# Replacements in a nanobody against a DUF86 domain-containing protein

The target was a DUF86 domain-containing protein from Cyanophyceae.

Target sequence: MNQHAEEIYKGLVKSGAIGSLKRDILLEAAVDVDYIVHIYSRIKTFSFEATSHTVDLTFQVVKDLCTKGLCNYAMWGDGPDSIERLQIADSQLYREISDYESLIFNRFLVTTELGDQWVLRYQTMIKEL

Starting nanobody, numbered sequentially along the chain: EVQLVESGGGTVQPGGSLRLSCEVSGTIFNIFRRGWDRQAPGKQRELVATIRGRDNIKYADSVKGRFAISRDKDKNTVYLEMNNLKPEDTAVYYCDVFYRKLGSDGYRRSWGQGTQVTVSS

Co-folded model of the target and the binder:
Amino acid sequence: MNQHAEEIYKGLVKSGAIGSLKRDILLEAAVDVDYIVHIYSRIKTFSFEATSHTVDLTFQVVKDLCTKGLCNYAMWGDGPDSIERLQIADSQLYREISDYESLIFNRFLVTTELGDQWVLRYQTMIKEL
Amino acid sequence: EVQLVESGGGTVQPGGSLRLSCEVSGTIFNIFRRGWDRQAPGKQRELVATIRGRDNIKYADSVKGRFAISRDKDKNTVYLEMNNLKPEDTAVYYCDVFYRKLGSDGYRRSWGQGTQVTVSS
């Protein structure tokens, strides 16, 4: 991620926008798959500056969720009921996000067991408010 | 525990229309696929329509252009609109889901008890 995109990302973290986005991604990925195109589109609307760096910002968010063990990057498998969890290099992940239109609705995040527990804890907290 | 309840079946004349509904309830995570199967007497169960995630919709060739699957996220309900019904559409229609239960390693598929659709003159 270039230096200007990193500065934008840090600003979005400080404002709480990245934290809110990650929460929303986890909530969606736990109930449905969360398509990369939808995450990309959400980030694209954050600000005028974010629009110019949407690929870098999307990559960082996806990378962070996956390396923390909260989500898997995945695609539809060969059968109608199958999902394939992908373990790919950062350079390939960045390339696939850059070319998301060719992979539309076939690349997404799903939660892990750790991500599921995060969502359950969050939902329990909200119900008790 | 997933619970699926189908409704909207009945008897209709050829060319008629029906709308099936399926309410999905319980503690469910990662619903990857929602769908409708059917089974006519003496025949194998066949896939009618599926929606994977939000937007990936597929139909059996025999119903394409006549049936429409949809969902209501807020009510967690799956629909099948059936138009221009034919006698060969007569079957028990089952709602199904493919999902992962919270705290489980495995994926599961569950069906409802089915709703009868009869197309006869």

Every structure and binding outcome described here was predicted by computation, not measured.

## Asn30Arg and Arg52Leu

Mutant: Asn30Arg with Arg52Leu; predicted classification: affinity-reducing relative to the starting design. In CDR1, Asn30 had hydrogen-bonded to the backbone of target Ala29 and Ala30. In CDR2, Arg52 had lain against target Trp76 and made a backbone hydrogen bond to target Tyr35. The variant could not be placed reliably, so no new contacts explained the loss, and neither replacement could be singled out. The starting design remained the parent.

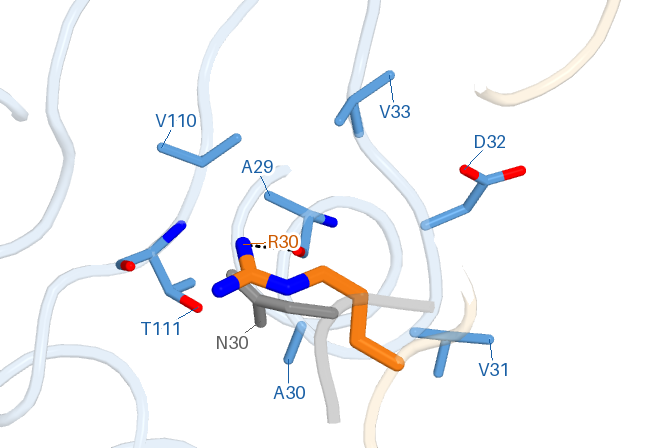
Asn30Arg, with the old side chain in gray, the new one in orange, and target residues including Ala29, Ala30 and Val31 in blue. Throughout, dashed lines are the polar contacts of just the one model drawn; the discussion ignores those that don't recur across predictions.

## Asn30Ser and Arg109Thr

Asn30Ser with Arg109Thr was predicted to render the binder far more potent at binding the target. Ser30 kept only a hydrogen bond to the backbone of target Ala30. In CDR3, Thr109 hydrogen-bonded to target Asp81, where arginine had formed a salt bridge. Elsewhere, binder Asn56 gained a hydrogen bond to the backbone of target Phe105, and binder Phe98 reached target Ile83. Smaller polar side chains may have let the surfaces settle together, though their separate effects were unknown. This variant became the parent.

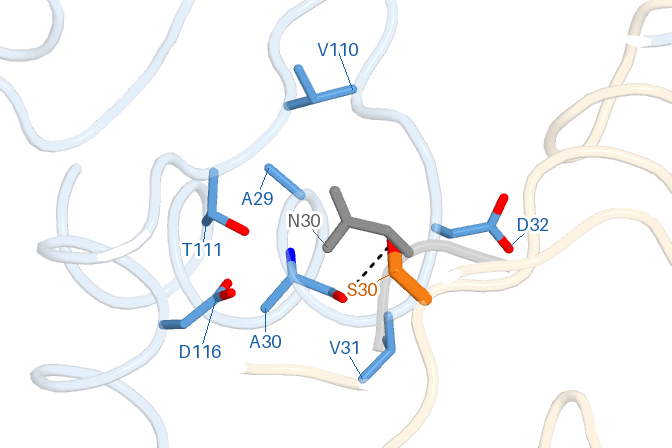
Asn30Ser among target residues including Ala29, Ala30 and Thr111.

## Phe29Leu

Given Phe29Leu, the model expected improved binding. Both side chains at this CDR1 position only grazed target Ala30 and Val31, so the contacts did not explain the gain. Leu29 was carried forward.

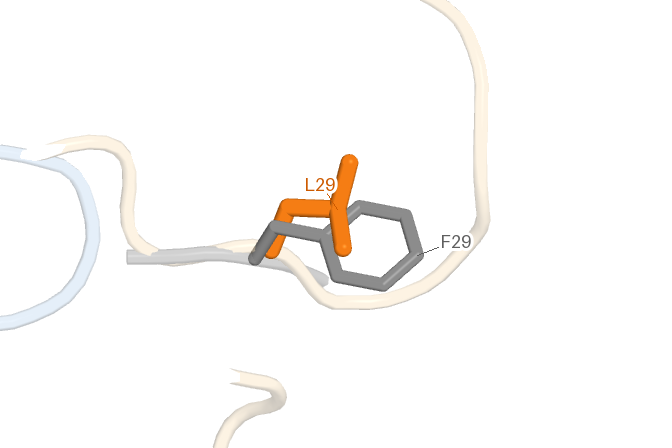
Phe29Leu, with no target residue near enough to be drawn.

## Phe98Ile

Under the Phe98Ile variant, interaction with the target was predicted to be strongly disfavoured. In CDR3, Phe98 had rested against target Asp81, Ser82 and Ile83, whereas the variant had no dependable binding geometry. A shorter, β-branched side chain probably could not cover this stretch as the flat ring had. Phe98 was retained.

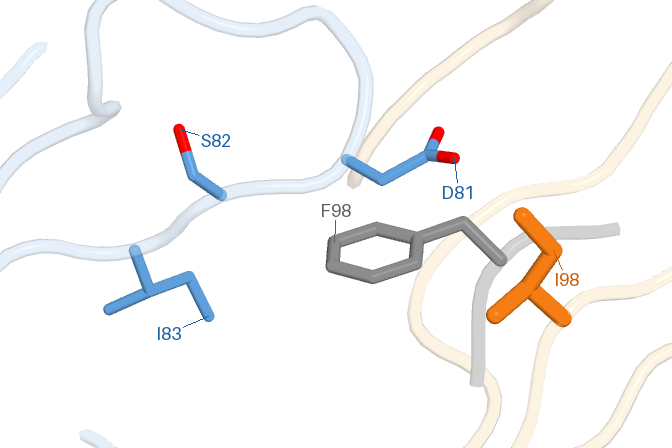
Phe98Ile beside target Asp81, Ser82 and Ile83.

## Phe32Pro

Predicted binding verdict, Phe32Pro in the binder: improved. In CDR1, Phe32 had packed against target Val33, Trp76, Ile83 and Val110, and proline kept all but Val110. In CDR2, Arg54 exchanged salt bridges with target Glu28 and Asp32 for packing and a hydrogen bond with target His38. Binder Asn56 lost its hydrogen bond to target Phe105 and settled against target Tyr35. Proline restricts the backbone, so it may have steadied the loop while still suiting a hydrophobic patch. This variant became the parent.

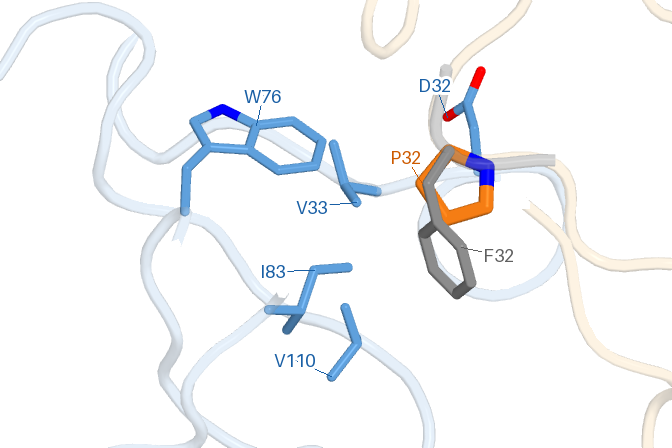
Phe32Pro with target Val33, Trp76, Ile83 and Val110.

## Ile28Asn and Gly106Thr

Mutant: Ile28Asn with Gly106Thr; predicted classification: roughly affinity-neutral. In CDR1, Asn28 touched target Leu120 as isoleucine had, and CDR3 position 106 made no lasting contact in either form. Binder Ser30 gained packing against target Val31, and binder Arg54 moved from target His38 to Glu28, without net benefit. The parent was kept.

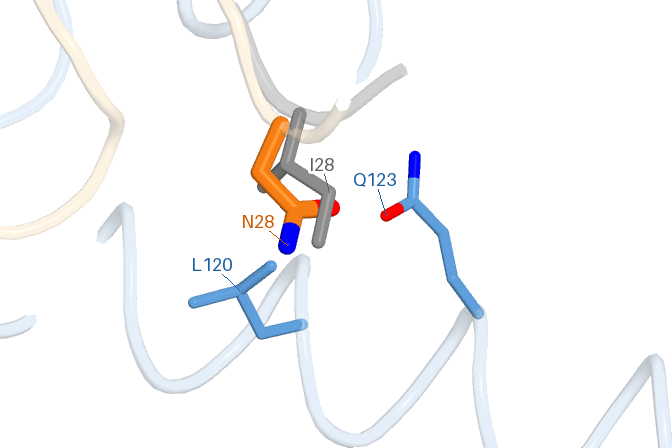
Ile28Asn near target Leu120 and Gln123.

## Arg33Tyr and Asp55Ile

Arg33Tyr with Asp55Ile rendered the binder far less potent at binding the target in the prediction. Arg33 in CDR1 had formed a salt bridge with target Asp81. Asp55 in CDR2 had hydrogen-bonded to target His38 and leaned on target Phe105. No trustworthy arrangement emerged for the variant. Tyrosine lacks the positive charge and isoleucine's side chain cannot hydrogen-bond, so either replacement or both could have been responsible. Neither was kept.

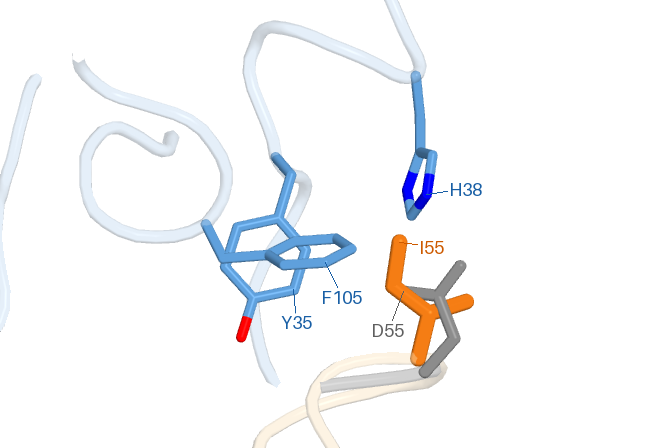
Asp55Ile, with the variant laid onto the parent's pose, near target Tyr35, His38 and Phe105.

## Arg100Asn

Given Arg100Asn, the model expected greatly diminished binding. In CDR3, Arg100 had formed a salt bridge with target Asp116 and hydrogen bonds to the side chain and backbone of target Thr111. Asn100 held no stable contact, and new packing of binder Arg33 against target Asp81 did not compensate. Arginine's reach and charge apparently outweighed any repulsion from nearby target Arg85. Arg100 stayed.

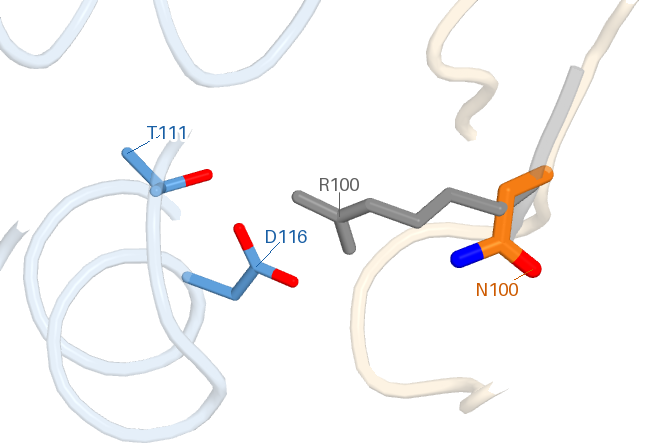
Arg100Asn with target Thr111 and Asp116.

## Leu29Ile and Ile31Ala

Under the variant carrying Leu29Ile and Ile31Ala, the modelled interaction was disfavoured. In CDR1, residue 29 still only brushed target Ala30 and Val31, and residue 31 kept its backbone-to-backbone hydrogen bond with target Val31. Binder Asp55 gained packing against target His38. These contacts did not account for the loss, which may have reflected altered packing within the loop. Both replacements were dropped.

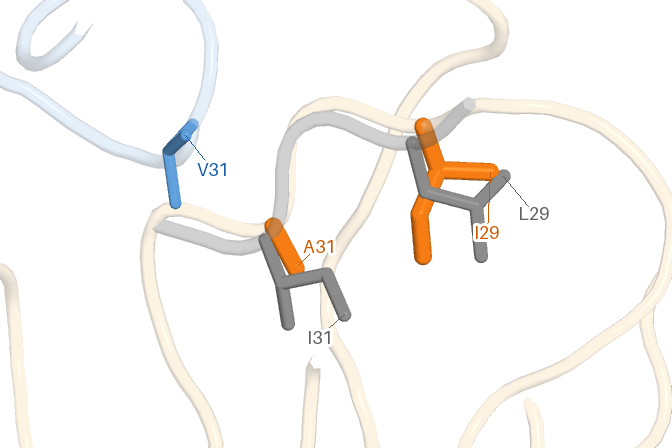
Ile31Ala and Leu29Ile near target Val31.

## Arg108Thr

Predicted binding verdict, Arg108Thr in the binder: about steady. Neither side chain at this CDR3 position engaged the target consistently, which suggested that its charge contributed little. The parent was unchanged.

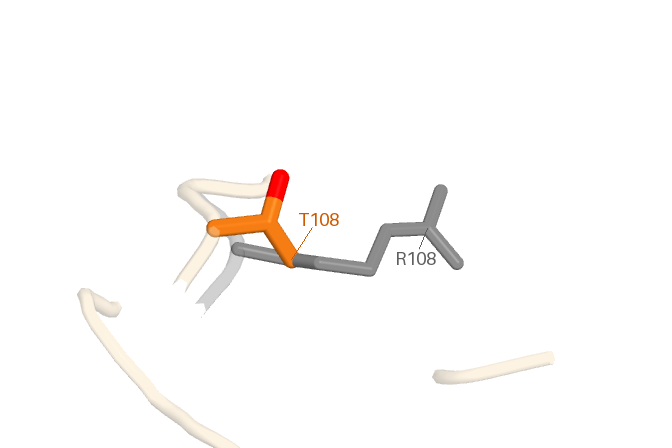
Arg108Thr, with no target residue within drawing distance.

## Asp105Ser

Mutant: Asp105Ser; computed classification: approximately affinity-neutral. Asp105 in CDR3 had only skimmed target Arg85, while Ser105 made a backbone hydrogen bond to it. The added bond brought no evident advantage, and the replacement was not kept.

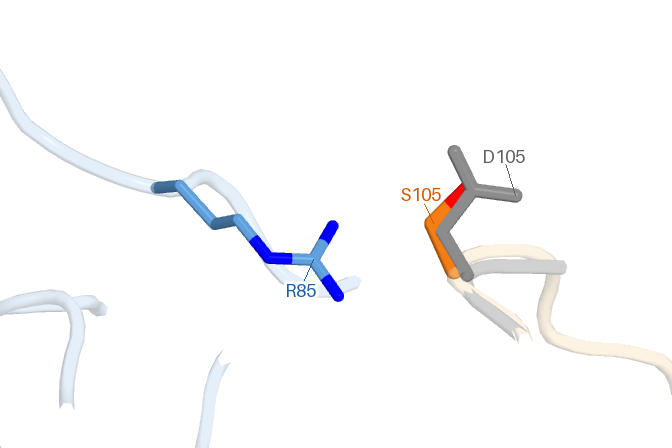
Asp105Ser beside target Arg85.

## Arg52Phe

Arg52Phe was predicted to render the binder less potent at binding the target. Phe52 preserved the backbone hydrogen bond to target Tyr35 and the packing against Trp76, and also reached target Pro80. Binder Arg34 gained a salt bridge with target Asp32, while binder Arg54 left target His38 for Glu28. The contacts offered no clear cause, although a flexible cation may have suited the tryptophan ring and this acidic surface better than a rigid aromatic group. Arg52 was retained.

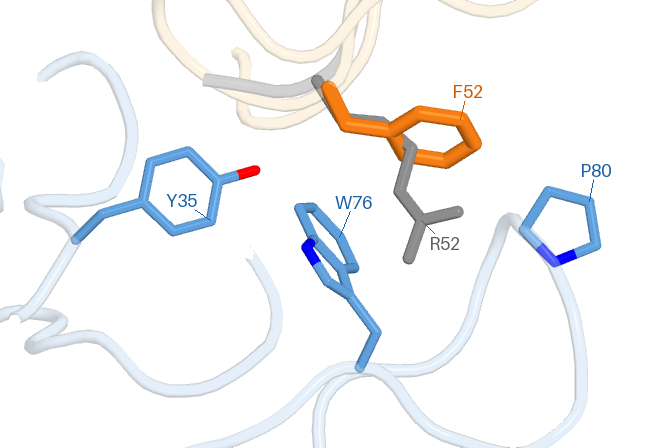
Arg52Phe with target Tyr35, Trp76 and Pro80.

## Tyr99Trp

Given Tyr99Trp, the model expected essentially unaltered binding. Neither ring at this CDR3 position made a persistent target contact. Among the changes elsewhere, binder Pro32 lost target Val33, binder Arg54 switched from target His38 to Glu28, and binder Asn56 regained its hydrogen bond to the backbone of target Phe105. The parent was kept.

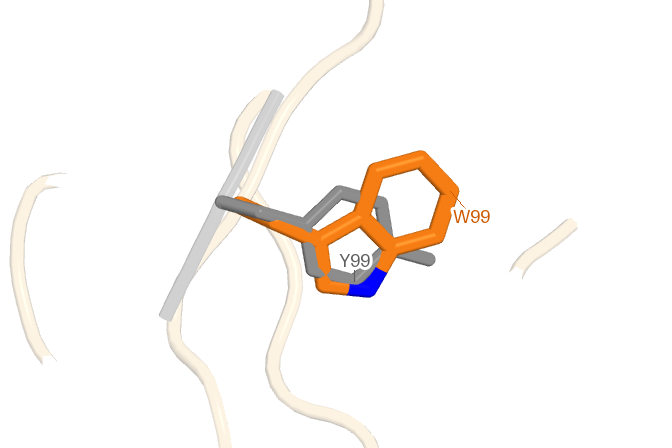
Tyr99Trp, with no target residue close enough to appear.

## Pro32Arg and Leu102Phe

Under the variant combining Pro32Arg and Leu102Phe, the computed interaction was heavily disfavoured. Arg32 lost target Val33, packed against target Trp76, Ile83 and Val110, and hydrogen-bonded to the backbone of target Ala29 and Asp32. In CDR3, Phe102 kept leucine's contacts with target Ala30, Asp116 and Leu120 and added Val31. Binder Arg34 and Arg54 gained salt bridges, but Arg54 lost target His38 and binder Asn56 lost target Tyr35. A charge in a hydrophobic patch, a looser loop or crowding by the ring could each have outweighed the new contacts. Neither replacement was kept.

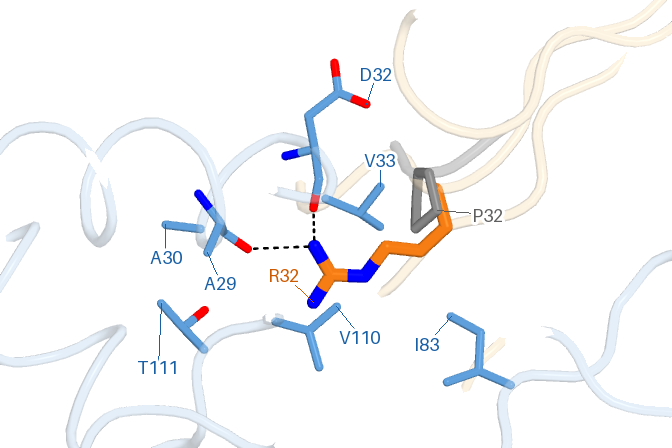
Pro32Arg among target residues including Ala29, Asp32, Ile83 and Val110.

## Asp105Glu

Modelled binding verdict, Asp105Glu in the binder: essentially steady. The longer acid still made only glancing contact with target Arg85, while binder Arg33 gained packing against target Asp81. Together with the serine variant, this suggested a tolerant position. Asp105 stayed.

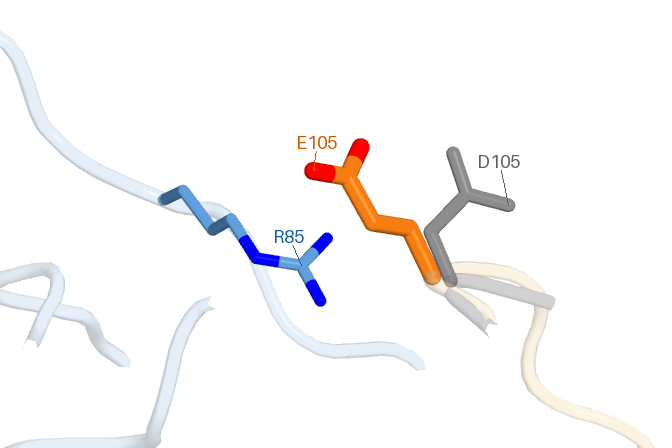
Asp105Glu near target Arg85.

## Arg33Ser and Arg100Gln

Mutant: Arg33Ser with Arg100Gln; predicted classification: strongly affinity-reducing. Neither new residue held on to the target, so the arginines' links to target Asp81, Thr111 and Asp116 disappeared. The binder shifted, with its Pro32 losing target Val33 and its Arg54 losing target His38. The earlier Arg100Asn result suggested that losing Arg100 could suffice, leaving the share of Arg33 unresolved. The variant was set aside.

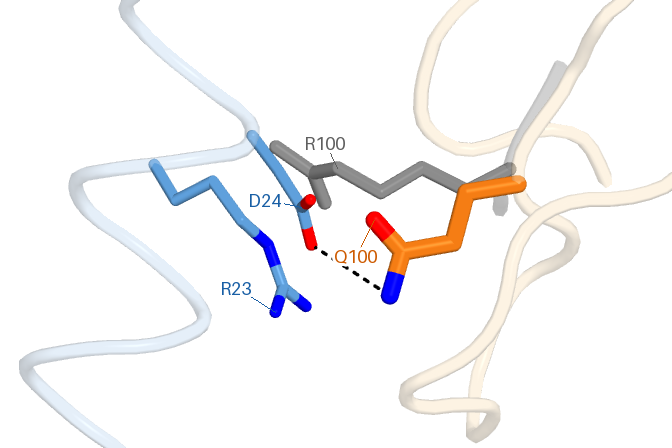
Arg100Gln, with the parent laid onto the new pose, near target Arg23 and Asp24.

## The resulting design

The best design carried Phe29Leu, Asn30Ser, Phe32Pro and Arg109Thr. It was predicted to bind far better than the starting nanobody, through a confidently modelled interface.

Final sequence: EVQLVESGGGTVQPGGSLRLSCEVSGTILSIPRRGWDRQAPGKQRELVATIRGRDNIKYADSVKGRFAISRDKDKNTVYLEMNNLKPEDTAVYYCDVFYRKLGSDGYRTSWGQGTQVTVSS

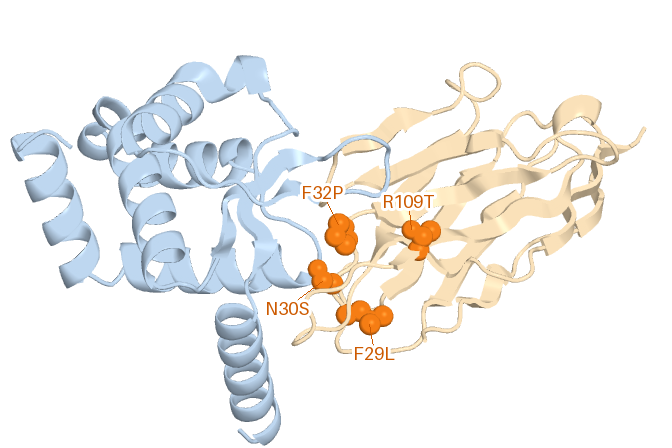
The final complex, with the target in pale blue, the binder in pale orange and the side chains that differ from the start as orange spheres.

## What the predictions favoured

In CDR3, the predictions most clearly favoured a long cation at binder position 100, reaching target Thr111 and Asp116, and an aromatic ring at 98, covering target Asp81 to Ile83. In CDR1, they preferred compact, nonpolar proline at 32 against target Val33, Trp76 and Ile83, and leucine at 29 for reasons the contacts did not show. In CDR2, arginine at 52 suited the site at target Trp76 better than phenylalanine. Small hydroxyl side chains at binder positions 30 and 109, bonding to target Ala30 and Asp81 respectively, were favoured as a pair.

Binder Ile31, Arg33, Asp55 and Leu102 appeared worth keeping, though each was replaced only alongside another residue. Binder positions 28, 99, 105, 106 and 108 tolerated the replacements tried, without gain. The predictions argued against shorter neutral residues at 100, isoleucine at 98 and, less certainly, a bulky charge at 32 or loss of the charge at 33. Additional contacts alone did not reliably signal stronger predicted binding.